# Side-chain choices in a minibinder for an antirestriction protein

This site on a gammaproteobacterial antirestriction protein mixes aliphatic and aromatic side chains with charged ones. A binder must cover the greasy surface without leaving buried polar groups unpaired.

Target: MTTVSHNSTTPSVSVTTASGNNQPQLVASLVPDEQRISFWPQHFGLIPQWVTLEPRIFGWMDRLCEDYCGGIWNLYTLNNGGAFMAPEPDDDDDETWVLFNAMNGNRAEMSPEAAGIAACLMTYSHHACRTECYAMTVHYYRLRDYALQHPECSAIMRIID

Starting binder: MTLKEKLDKYIEKYEKSLKEAYKDEMEEEGYDPDEEIDEDEFYDWVVDLLEKIQGFEYYKFIR

All structures and outcomes here are computed, and none has been confirmed by experiment. Residues belong to the binder unless marked as the target's, and changes carry forward only where stated.

## Trial 1: Y10N+R63M

Does the Y10N+R63M variant bind less or more avidly than the starting design?

Result: Less avidly, by prediction. Tyr10 grazes target Val51, while Arg63 has no steady partner. The variant cannot be placed reliably, and neither change can be singled out.

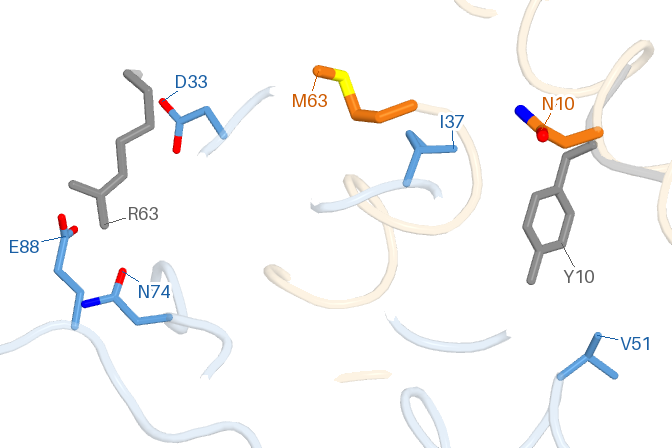
Y10N+R63M overlaid on the earlier pose, with old side chains gray, new ones orange and target residues, including Asp33, Ile37 and Val51, blue. Only one of the repeated predictions is pictured each time, with dashes for its possible hydrogen bonds; the discussion ignores those that don't recur across predictions.

## Trial 2: A21T

What does A21T do to binding?

Result: It impairs predicted binding. Ala21, in the first helix, rests against target Gln49. The threonine variant has no dependable pose; its branched side chain may suit this helical position less well.

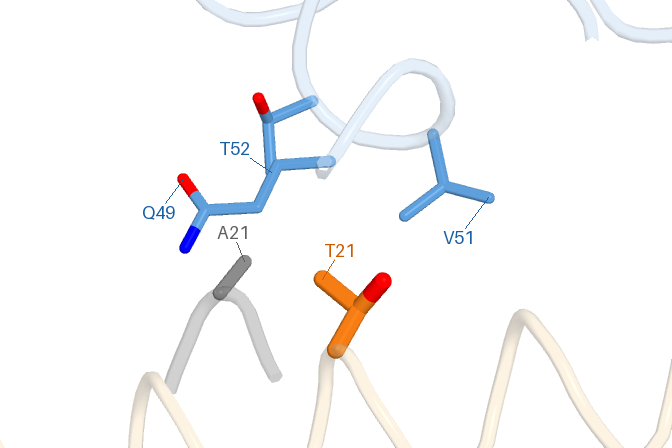
A21T with target Gln49, Val51 and Thr52.

## Trial 3: I53G+F61L

If we swap in I53G+F61L, does the binder hold on any differently?

Result: Yes, it is predicted to hold on far better, and both changes carry forward. Loop residue Ile53 lies against target Glu54 and Pro55, which glycine only brushes, while neighbouring Gln54 gains packing on target Glu54. Position 61 makes no steady contact either way. A flexible loop may let Gln54 settle in, though the paired changes leave the credit uncertain.

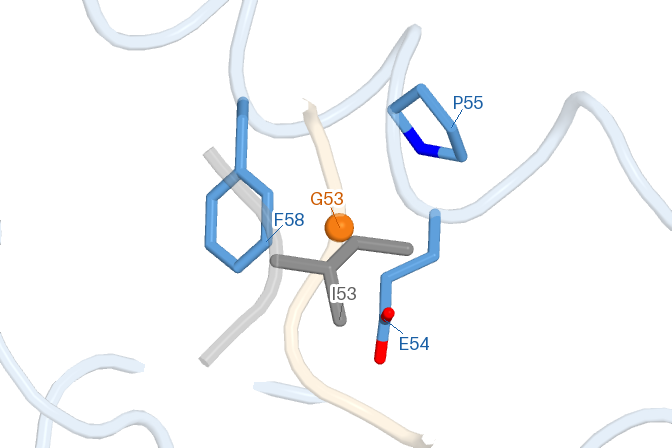
I53G with target Glu54, Pro55 and Phe58.

## Trial 4: Q54I+Y59N

Is Q54I+Y59N a stronger binder than the running best, or a weaker one?

Result: A far weaker one, as modelled. Gln54 hydrogen-bonds to the backbone of target Trp73, and Tyr59 leans on target Ile37. The changes remove an amide from one position and a ring from the other, and no reliable pose emerges.

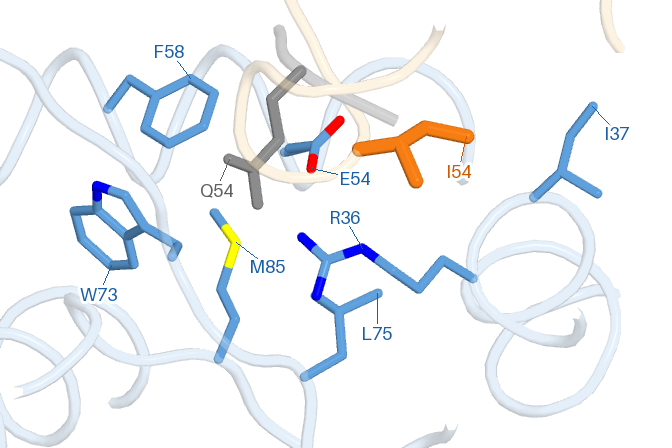
Q54I with target Glu54, Phe58 and Trp73.

## Trial 5: Q54L

Does Q54L bind less or more avidly than the running best?

Result: Far less avidly, by prediction. Gln54, in the third helix, nestles against target Glu54, Phe58 and Trp73, whereas the leucine variant cannot be placed with confidence. Leucine has similar bulk, which suggests that the missing amide matters.

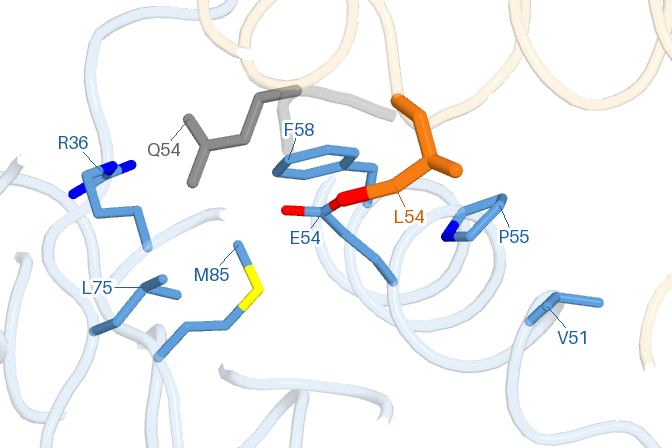
Q54L with target Glu54, Phe58 and Met85.

## Trial 6: L18F

How does L18F affect binding?

Result: It greatly enhances predicted binding and is kept. Both side chains reach from the first helix to target Val51. Elsewhere, Tyr10 gains contact with target Ile37, and Gln54 with target Met85. The larger ring may seat the whole binder more snugly.

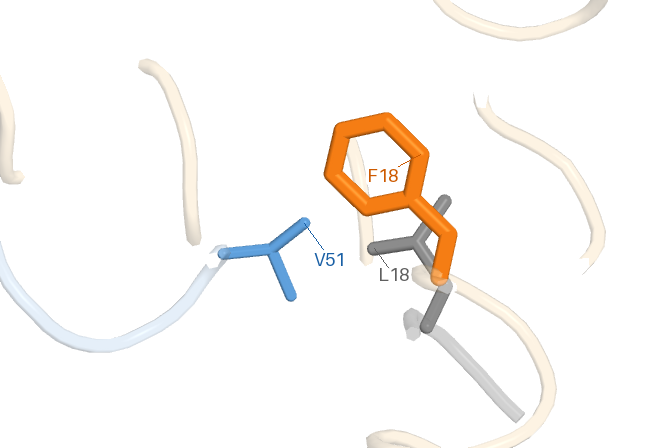
L18F with target Val51.

## Trial 7: G53L

Does G53L alter the binder's hold?

Result: Yes, its computed hold is far weaker. Leucine presses on target Glu54 and Pro55, which glycine only skims, but Leu49 loses target Thr52, and Gln54 loses packing on target Glu54 and Met85. Bulk in this loop seems to displace its neighbours, consistent with the earlier isoleucine.

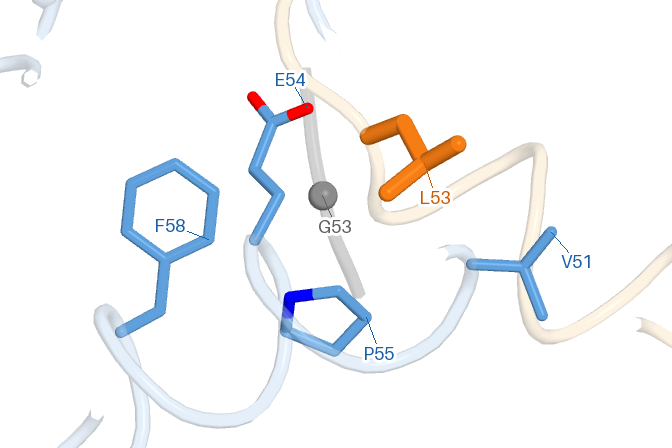
G53L with target Glu54, Pro55 and Phe58.

## Trial 8: Y14V+Y59F

Which better describes Y14V+Y59F: stronger than the running best, or weaker?

Result: Far weaker, in the prediction. Tyr14 covers target Pro41 and Trp50, and Tyr59 meets target Ile37. The variant lacks the first ring and the second's hydroxyl and has no trustworthy pose. Either loss could contribute.

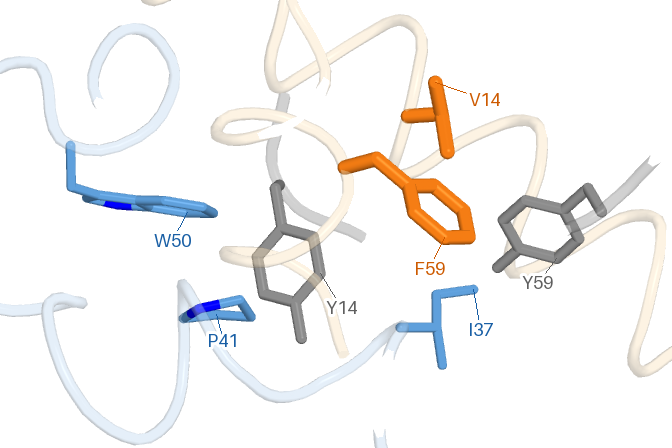
Y14V+Y59F overlaid on the earlier pose, with target Ile37, Pro41 and Trp50.

## Trial 9: L49V+Y58W

Does L49V+Y58W bind the target less or more avidly?

Result: Far less avidly, as computed. Leu49, in the second helix, spans target Val51, Thr52 and Pro55, a patch the shorter valine hardly reaches. Tyr58 rests on target Arg36, but tryptophan finds no steady partner. Gln54 also loses target Met85, and either change may be responsible.

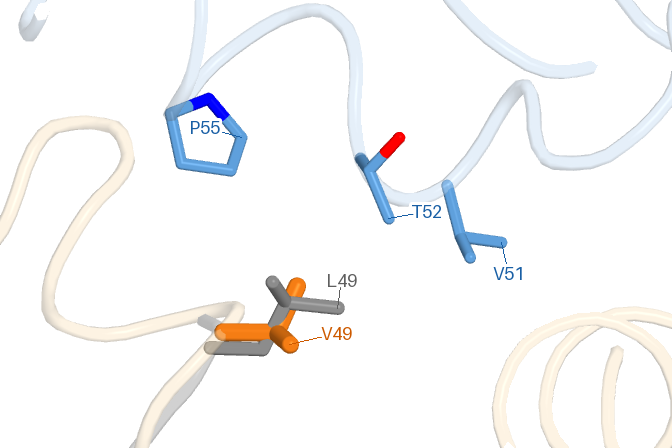
L49V with target Val51, Thr52 and Pro55.

## Trial 10: G55Q

What does G55Q do to binding?

Result: It impairs modelled binding. Gly55, in the third helix, grazes target Glu54. Glutamine reaches target Trp40, but Gln54 loses packing on target Glu54 and Met85, apparently a poor trade.

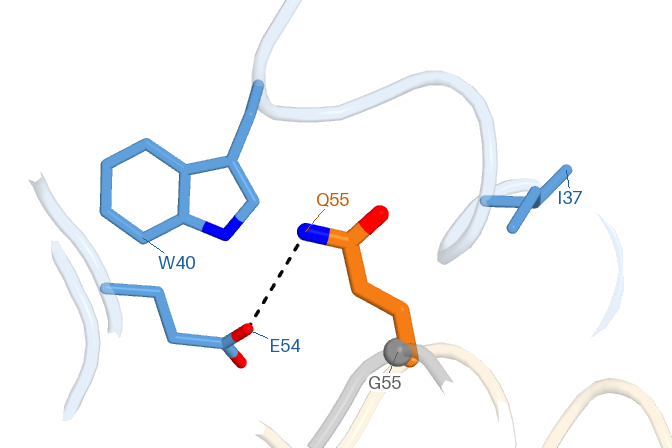
G55Q with target Ile37, Trp40 and Glu54.

## Trial 11: Q54F

If we swap in Q54F, does the binder grip any differently?

Result: Yes, its predicted grip is far weaker. Phenylalanine keeps packing on target Glu54 but loses glutamine's other contacts, including both hydrogen bonds. The binder shifts, bringing Phe56 onto target Ile72 and Glu57 into a salt bridge with target Arg36, while Leu49 leaves target Thr52 and Lys52 leaves target Pro55. The ring probably cannot fit where the amide does.

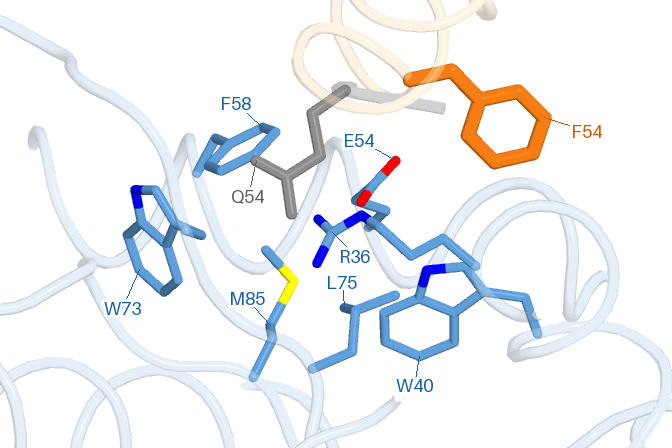
Q54F with target Glu54, Phe58, Trp73 and Met85.

## Trial 12: Y14V

Does Y14V alone give a stronger binder or a weaker one?

Result: A far weaker one, by prediction. Without Tyr14 against target Pro41 and Trp50, the pose is uncertain. Aromatic rings pack well on proline and tryptophan, and valine is probably too short. This change could by itself account for trial 8.

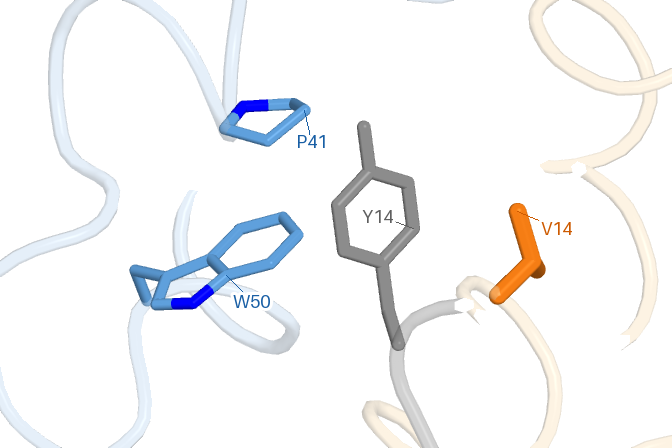
Y14V overlaid on the earlier pose, with target Pro41 and Trp50.

## Trial 13: Y58V

Does Y58V bind less or more avidly than the running best?

Result: Far less avidly, as modelled. Tyrosine's packing on target Arg36 gives way to a glancing contact with target Ile37. Ser17 gains a hydrogen bond to target Trp50's backbone, and Glu57 and Leu61 meet target Arg36 and Ile37, respectively. These gains apparently fail to compensate, as Lys52 also loses target Pro55 and Gln54 loses target Met85.

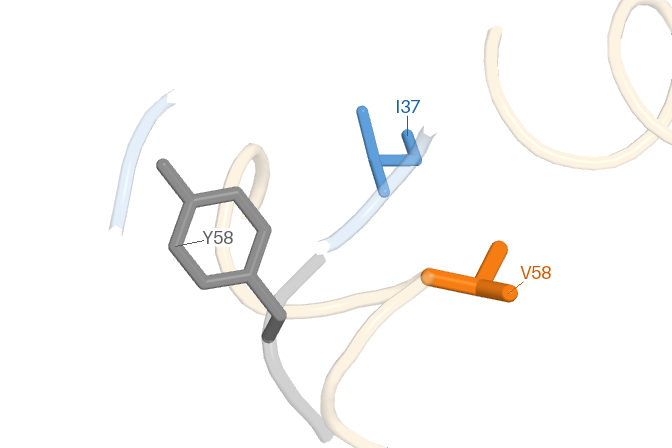
Y58V with target Ile37, the old binder overlaid on the new pose.

## Trial 14: Q54N

What effect does Q54N have on binding?

Result: It severely impairs predicted binding. Asparagine makes neither of Gln54's hydrogen bonds and only brushes target Glu54 and Phe58, while Lys52 loses target Pro55. With one methylene fewer, the amide probably falls short of target Trp73.

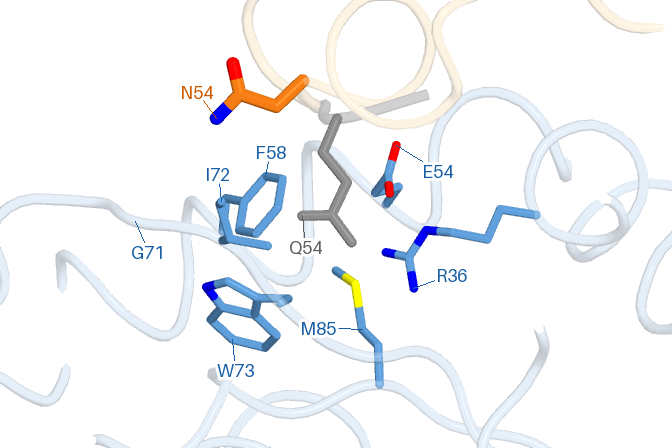
Q54N with target Glu54, Phe58 and Trp73.

## Trial 15: Q54V

With Q54V, does the binder hold on any differently?

Result: Yes, it is expected to hold on far less well. Valine keeps the backbone hydrogen bond to target Glu54 but loses glutamine's packing and its bond to target Trp73. Leu49 leaves target Thr52, and Lys52 leaves target Pro55. The backbone bond alone appears insufficient.

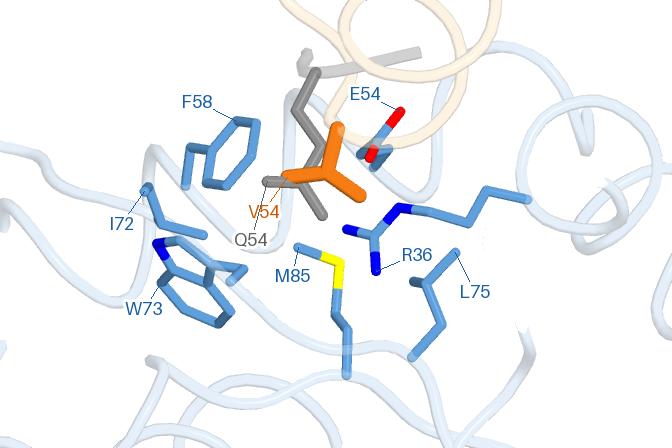
Q54V with target Glu54, Phe58, Trp73 and Met85.

## Trial 16: G55V+Y58V

Is G55V+Y58V a stronger binder than the running best, or a weaker one?

Result: A stronger one, by prediction, and both changes are kept. Val55 grazes target Glu54, as glycine does, and also target Ile37. Val58 retains tyrosine's contact with target Arg36 and adds target Ile37, while Ile62 gains target Asp33. Since Y58V alone fares far worse, Val55 may help seat Val58, though G55V is untested by itself.

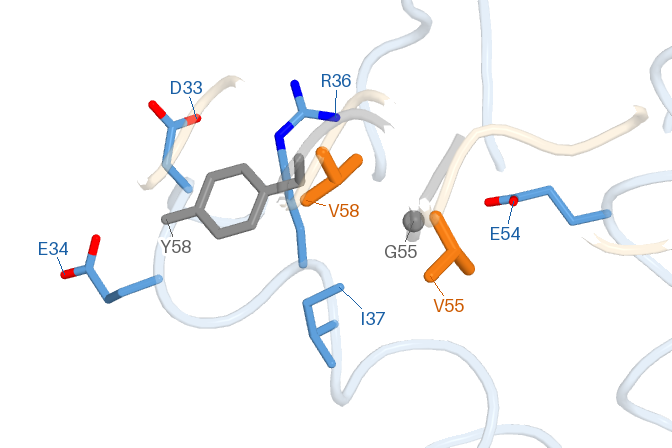
G55V+Y58V with target Asp33, Arg36, Ile37 and Glu54.

## The overall best: L18F+I53G+G55V+Y58V+F61L

This variant is predicted to bind far better than the start.

Final binder: MTLKEKLDKYIEKYEKSFKEAYKDEMEEEGYDPDEEIDEDEFYDWVVDLLEKGQVFEVYKLIR

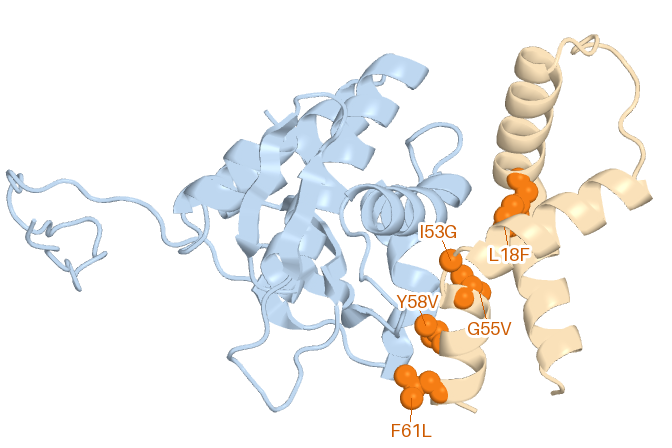
The final complex, with the target pale blue, the binder pale orange and side chains that differ from the start as orange spheres.

## What does this target want from a binder?

The predictions favor glutamine at binder position 54, long enough to pack against target Phe58 and Met85 and able to hydrogen-bond to target Trp73's backbone. In the first helix, they favor aromatic rings: Tyr14 on target Pro41 and Trp50, and Phe18 on target Val51. Small Ala21 suits target Gln49. Leu49 covers target Val51, Thr52 and Pro55, and Glu28, never varied, forms a salt bridge with target Arg130.

Around Gln54, they favor glycine at 53 and valines at 55 and 58 as a pair. They disfavor a hydrophobic or shorter residue at 54, bulk at 53, valine at 14, threonine at 21, glutamine at 55, and valine at 58 without its partner. Added contacts tend not to improve predicted binding when they cost Gln54 its packing.